A binder for this site has to cover greasy side chains while accommodating the charges and exposed backbone scattered among them, much of it on loops. The target is a protein-tyrosine-phosphatase from Tylenchomorpha, possibly a single domain, and the binder is a 65-residue miniprotein with two helices.

Target sequence: MFVPPKVPEEKPQKPTILFSICEIRPHLFIAGYGAITEKKLKDHGITHVVDCTNIPKSKCYEGIEYFDVPVDDSEMGRLNKYFESSAEFIEQAKSKGGKTIVYCAAGVSRSAALCMVYLMISEKITLEESYIVVCRARPLIAPNNGFWRQMIDFEKEKTGQNTVQLLKGMNRPVPSVYLNKSKIIGST

Starting binder: MSEKERILRVELFITRDIIKELERAKEYEEDVGDKHSKLISMIESDIEYRKDKEKKVIRELKEQQ

Backbone model:
């Protein structure tokens, strides 16, 4: 009589996209902190880091330049204080032939917002267009509504445009770009 | 269906998708990863934020009925 051996308890079948390094541009990457290892940074040719984790004494690897964005992922967080300076850091890295990774804890809110703002500044595209670019690279991005307000205000101030609305009439606002997310990331 | 109901259903779908991926990330870090306590704590905090949002969306959807 054959009795098959018991299979050990299965580990999670695959790591979530939250533990992946995603490419937005040849010089620009986004991730969550769990994806960050020295090997992965070197394998992607990363020369510059925008660290949005707000972790005291977070790990810094030799040979990489770091720009610290010490902002919590809360609707009260003042991420806008770093919009222009982080964008300049990324662009200076690019001009030297370098590659920048932008990460926060989960790569969903702070890092996503800074990447979107960088694209607005560097490529002269709208907030709506920048969301489309980053969302295609990393479909789970969802900046908190405080950061959405800060980005919307930034677009208005710099260009006079309002291409993303926080849809009102509910107890909490929803960014208008979410209504088209399935079209942005394709079929299914 | 109202525009408000449509917006709420989209918000709920997106919120649930994020929660699902955050819970998978937490499980991976606890079981396979470095068990980095600060990273796990940040993931748990984000899960709590998103679950609170989900609860509010569900309540608002019930109020539409």
């Amino acid at each position: 009589m054959f009795v098959p051996p018991k299979v050990p308890e299965e580990k999670p079948q695959k790591p979530t996209i939250l533990f992946s390094i995603c490419e937005i541009r040849p010089h620009l990457f986004i991730a969550g902190y769990g994806a960050i290892t020295e090997k992965k940074l070197k394998d992607h040719g990363i020369t510059h880091v925008v660290d949005c984790t707000n972790i005291p004494k977070s790990k810094c690897y030799e040979g990489i330049e770091y720009f610290d964005v010490p902002v919590d992922d809360s609707e009260m967080g003042r991420l806008n204080k770093y919009f222009e300076s982080s964008a300049e850091f990324i662009e200076q890295a690019k001009s030297k032939g370098g590659k920048t990774i932008v990460y926060c804890a989960a790569g969903v809110s702070r890092s996503a917002a800074l990447c979107m703002v960088y694209l607005m500044i560097s490529e002269k595209i709208t907030l709506e267009e920048s969301y489309i670019v980053v969302c295609r690279a990393r479909p789970l991005i969802a900046p908190n509504n405080g950061f959405w307000r800060q980005m919307i205000d930034f677009e208005k101030e710099k260009t006079g445009q309002n291409t993303v609305q926080l849809l009102k009439g509910m107890n909490r606002p929803v960014p208008s770009v979410y209504l088209n997310k399935s079209k942005i990331i394709g079929s299914t | 269906m109202s525009e408000k109901e449509r917006i709420l259903r989209v918000e709920l779908f997106i919120t649930r998708d994020i929660i699902k991926e955050l819970e998978r990330a937490k499980e991976y870090e606890e079981d396979v990863g470095d068990k980095h306590s600060k990273l796990i704590s940040m993931i748990e905090s984000d899960i709590e934020y998103r679950k609170d949002k989900e609860k509010k969306v569900i309540r608002e959807l019930k109020e539409q009925q």

Nothing here is measured: every structure and binding outcome is a computed prediction. Each design changes the best design so far and is compared with it.

Q: Is E30->K predicted to make a stronger binder, a weaker one, or no difference?

A: A weaker binder. The binder's E30, in helix 1, has no lasting contact with the target, yet with lysine the model cannot place the binder reliably. The contacts do not explain this.

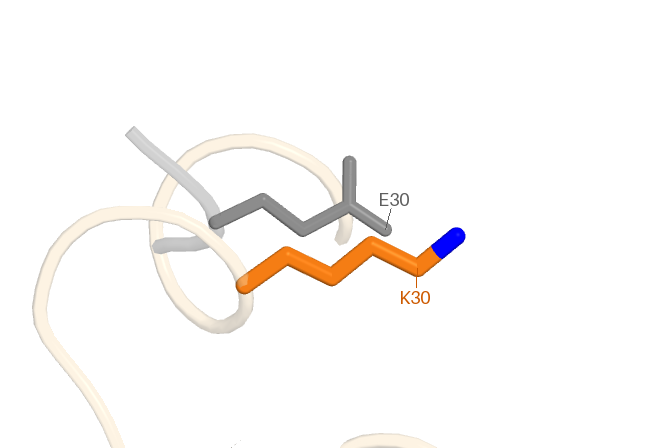
E30->K, old side chain gray and new one orange; target residues, blue in these close-ups, are too distant to appear here. These views use one predicted model apiece and draw its polar contacts as dashes; the discussion ignores those that don't recur across predictions.

Q: What happens to predicted binding with L39->F?

A: It goes up sharply. Leucine, in helix 2, only grazes the target's Y33, G34 and A105, whereas phenylalanine rests against its F19, Y33 and G34. The larger, flat ring probably fills space beside two aromatic side chains and a glycine. This becomes the best design so far.

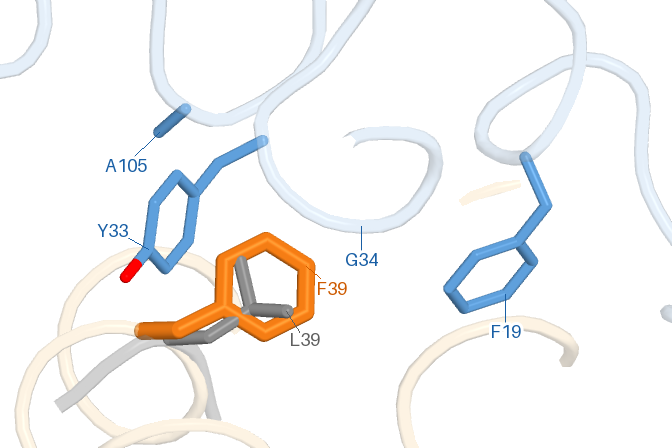
L39->F with target residues F19, Y33, G34 and A105.

Q: Could I7->L give a tighter modelled hold on the target?

A: No, a much looser one. In helix 1, both side chains meet the target's L167, M170, V174 and L179. Contacts shift elsewhere, however, and the binder's K4 and V10 each lose one. This hydrophobic patch seems sensitive to where a side chain branches.

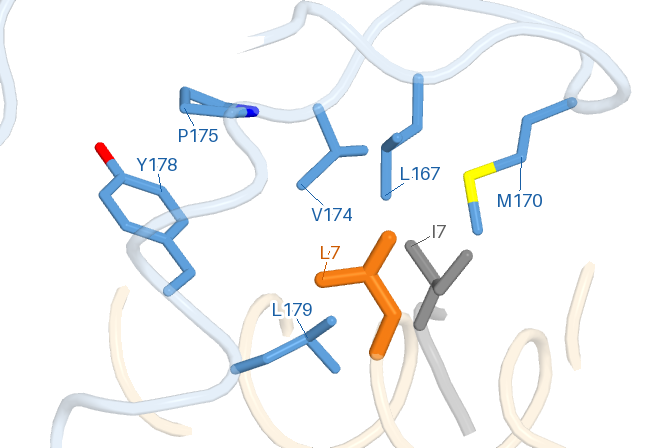
I7->L with target residues L167, M170, V174 and L179.

Q: In the model, does I7->F tighten or loosen the complex?

A: It loosens it greatly. The ring keeps the target's L167, M170 and L179 but misses V174, and the binder's F39 slips off the target's F19. Again, shape appears to matter more than greasiness alone.

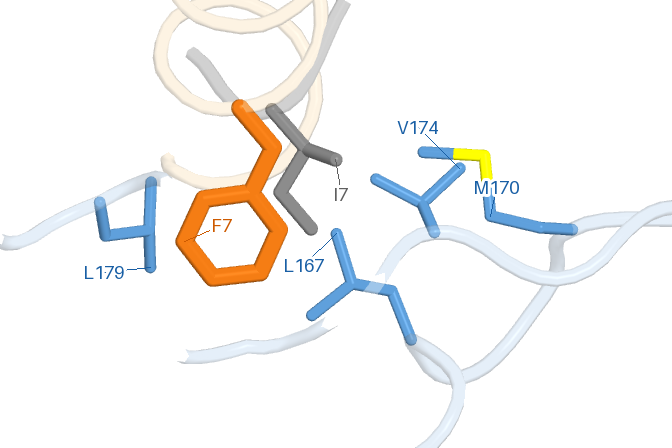
I7->F with target residues L167, M170, V174 and L179.

Q: Is R50->M/K56->F predicted to strengthen or weaken binding?

A: Neither; it stays about the same, and the pair is not kept. In helix 2, methionine gives up arginine's light touch on the target's V108 and A142, while phenylalanine leans on the target's R172, which lysine only brushed. The effects may be small or may cancel.

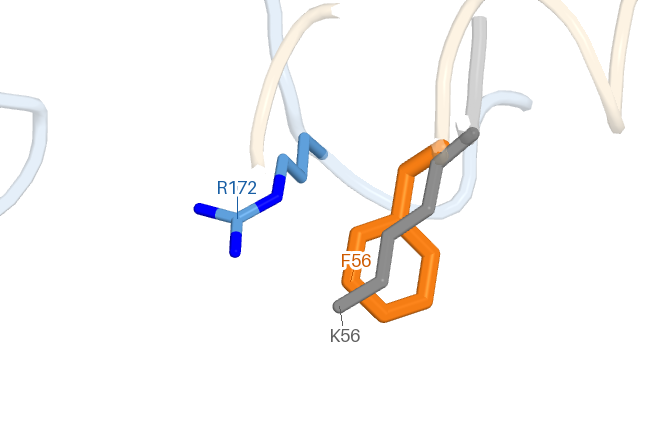
K56->F with target residue R172.

Q: Does I18->V/E60->I improve predicted recognition of the target?

A: No, it worsens. In helix 1, valine retains isoleucine's contact with the target's L140. Near the end of helix 2, E60 lies against the target's M170 and N171 and hydrogen-bonds to the N171 backbone; isoleucine keeps only M170. The lost bond is a plausible cause, though neither change is tested alone.

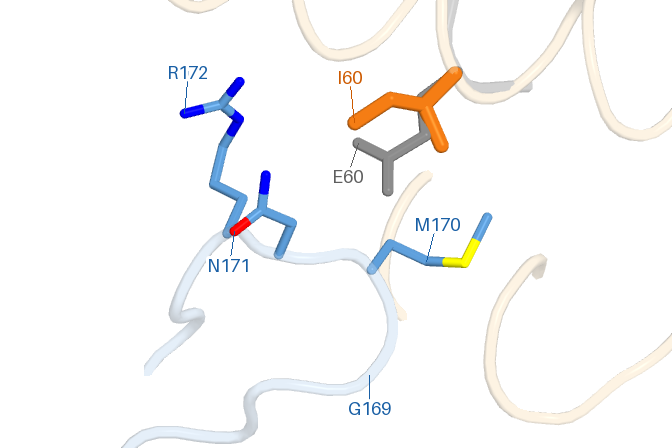
E60->I with target residues M170 and N171.

Q: Where does R6->I/E60->P belong in the predictions: stronger, weaker or unchanged?

A: Much weaker. The binder's R6, in helix 1, skims the target's L179, and isoleucine makes no lasting contact. Proline loses all of E60's contacts and may also distort helix 2. The two effects cannot be separated.

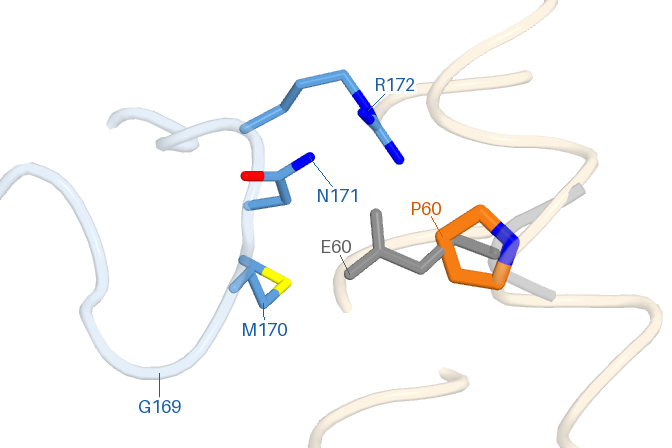
E60->P with target residues M170 and N171.

Q: How does predicted binding respond to E21->L/F39->S?

A: It drops steeply. Beforehand, the binder's E21, in helix 1, lies against the target's I17, L18 and L140, and F39 against its F19, Y33 and G34. Afterward, no dependable binding arrangement emerges. Serine is too small to replace the ring, but either change could be responsible.

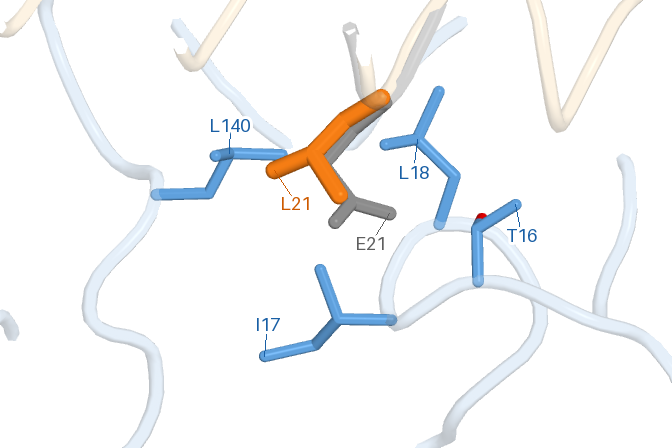
E21->L, laid onto the earlier design's pose, with target residues I17, L18 and L140.

Q: Could I18->W tighten the binder's predicted hold?

A: No, the hold is far looser. Isoleucine sits against the target's L140, but with tryptophan the model finds no convincing complex. The bulky double ring probably lacks room there.

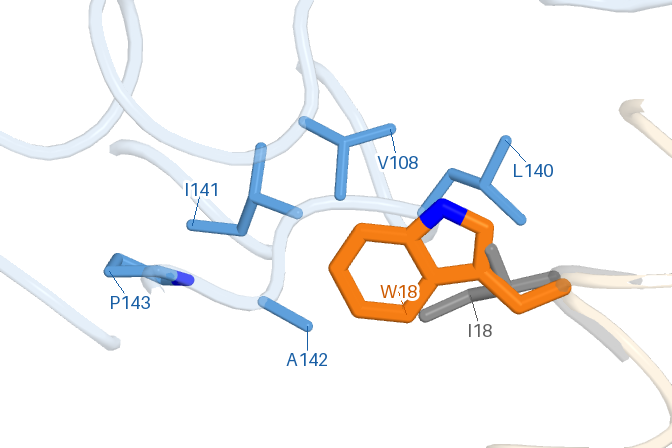
I18->W, laid onto the earlier design's pose, with target residues V108, L140 and A142.

Q: Does I43->L/E60->Q tighten or loosen the modelled complex?

A: It loosens it. In helix 2, leucine loses isoleucine's faint contact with the target's L18 and A106. Glutamine still touches the target's N171 but loses the backbone hydrogen bond and M170. A neutral amide may be a poor substitute for the carboxylate, although the change at 43 could contribute.

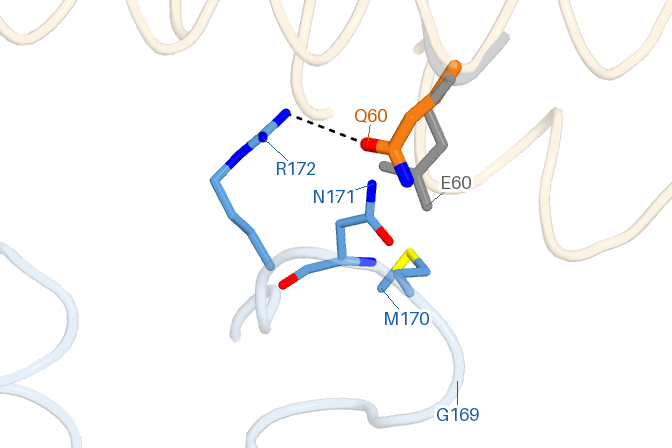
E60->Q with target residues M170 and N171.

Q: Is F39->L/D52->K expected to strengthen or weaken binding?

A: To weaken it greatly. Leucine keeps only the target's Y33, giving up F19 and G34. Position 52, in helix 2, has no persistent contact with either side chain. Since L39->F alone helped so much, undoing it probably accounts for much of the loss.

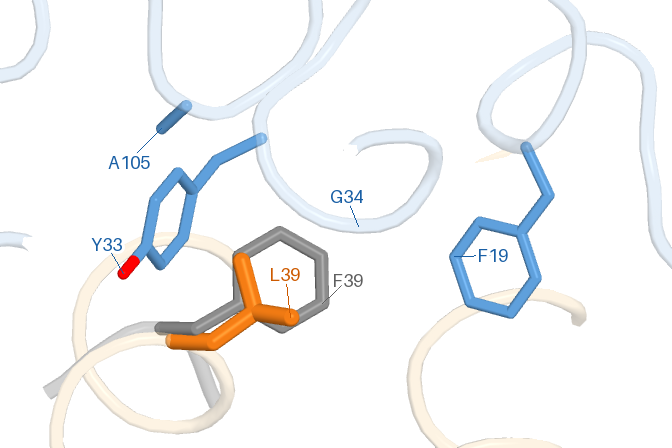
F39->L with target residues F19, Y33 and G34.

Q: Does E21->V improve recognition in the model?

A: No, recognition is far worse. Glutamate lay along the target's I17, L18 and L140; with valine the binder's placement becomes uncertain. Glutamate may offer its carbon stem to those residues while its charged tip stays in water, which neither valine nor leucine can imitate.

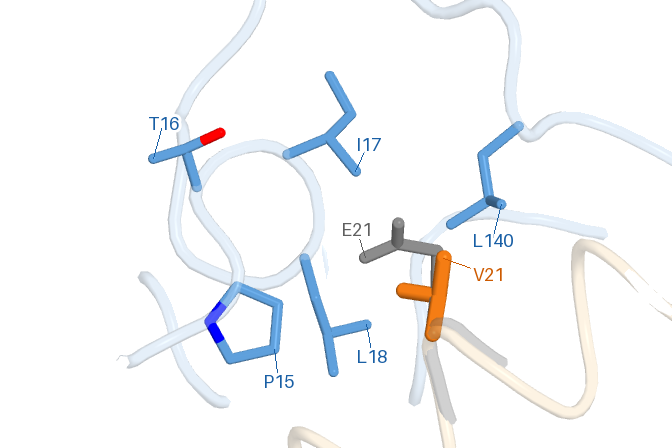
E21->V with target residues I17, L18 and L140.

Q: Would the model class L8->F as stronger, weaker or unchanged?

A: Much weaker. Leucine, in helix 1, touches the target's M170, while phenylalanine meets its G169 instead. The binder's K4 loses its hydrogen bond to the G169 backbone, and I7 loses M170. The ring seems to disturb its neighbors' fit against this loop.

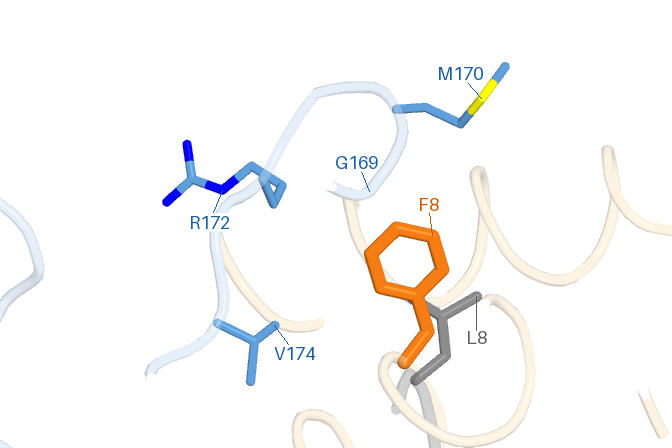
L8->F with target residues G169 and M170.

Q: What does E60->R do to predicted binding?

A: It falls a long way. Arginine touches the target's M170 but loses N171 and its backbone hydrogen bond, and the binder's K4 and I7 also lose contacts with that loop. Every replacement tried at 60 loses this bond, suggesting that glutamate anchors the loop. A positive charge near the target's R172 may add to the cost.

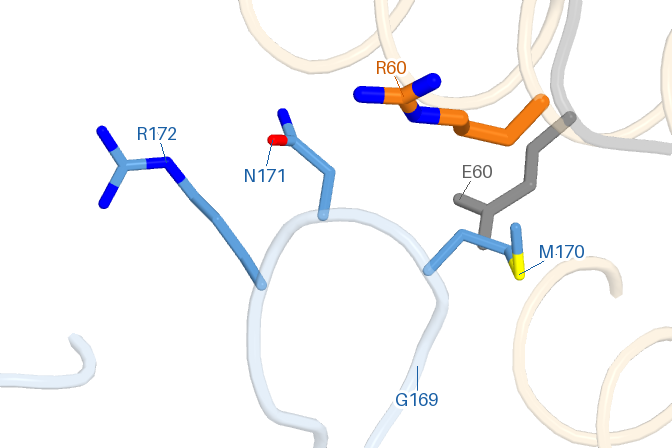
E60->R with target residues M170, N171 and R172.

Q: Could D46->T/K56->D give a tighter hold in the model?

A: Yes, a tighter hold. In helix 2, threonine makes no lasting contact but removes a negative charge close to the target's D73. Aspartate at 56 forms a salt bridge with the target's R172, which lysine only brushed. Both changes make electrostatic sense, and neither can be credited alone. The pair joins F39 in the best design so far.

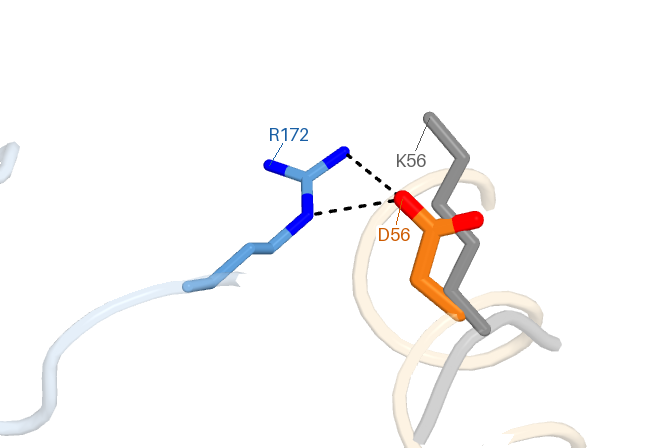
K56->D with target residue R172.

Q: Is the computed complex tighter or looser with K4->A/V10->A?

A: Looser. In helix 1, alanine at 4 loses lysine's hydrogen bond to the target's G169 backbone and its contact with M170. Alanine at 10 keeps the target's L179 but no longer reaches Y178. Either shortening could explain the decline, and the pair is not kept.

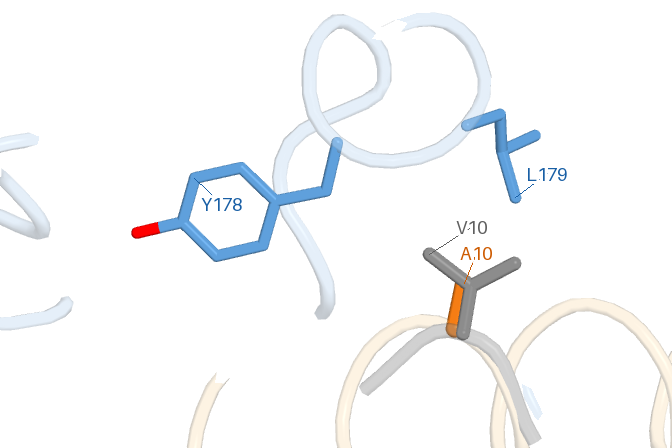
V10->A with target residues Y178 and L179.

The best design overall carries L39->F/D46->T/K56->D. It is predicted to bind far better than the starting binder, with a confidently modelled interface.

Final binder: MSEKERILRVELFITRDIIKELERAKEYEEDVGDKHSKFISMIESTIEYRKDKEKDVIRELKEQQ

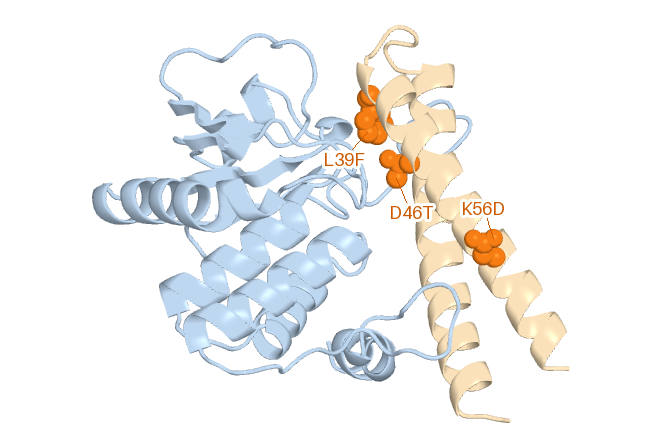
The whole final complex, with the target pale blue, the binder pale orange and the side chains that differ from the start as orange spheres.

The predictions favor hydrophobic side chains of the right shape: phenylalanine at binder position 39 against the target's F19, Y33 and G34, isoleucine at 7 against its L167, M170, V174 and L179, leucine at 8 beside its M170, and isoleucine at 18 beside its L140. They also favor keeping the binder's E21 along the target's I17 and L140, and E60 bonded to the target's N171 backbone. Supported only as pairs are the binder's K4 with V10, and a neutral residue at 46 with an acid at 56 facing the target's R172.

The predictions argue against aromatic rings at binder positions 7, 8 and 18, leucine at 7, a smaller side chain at 39, a hydrophobic replacement at 21, and a positive charge at 30 or 60.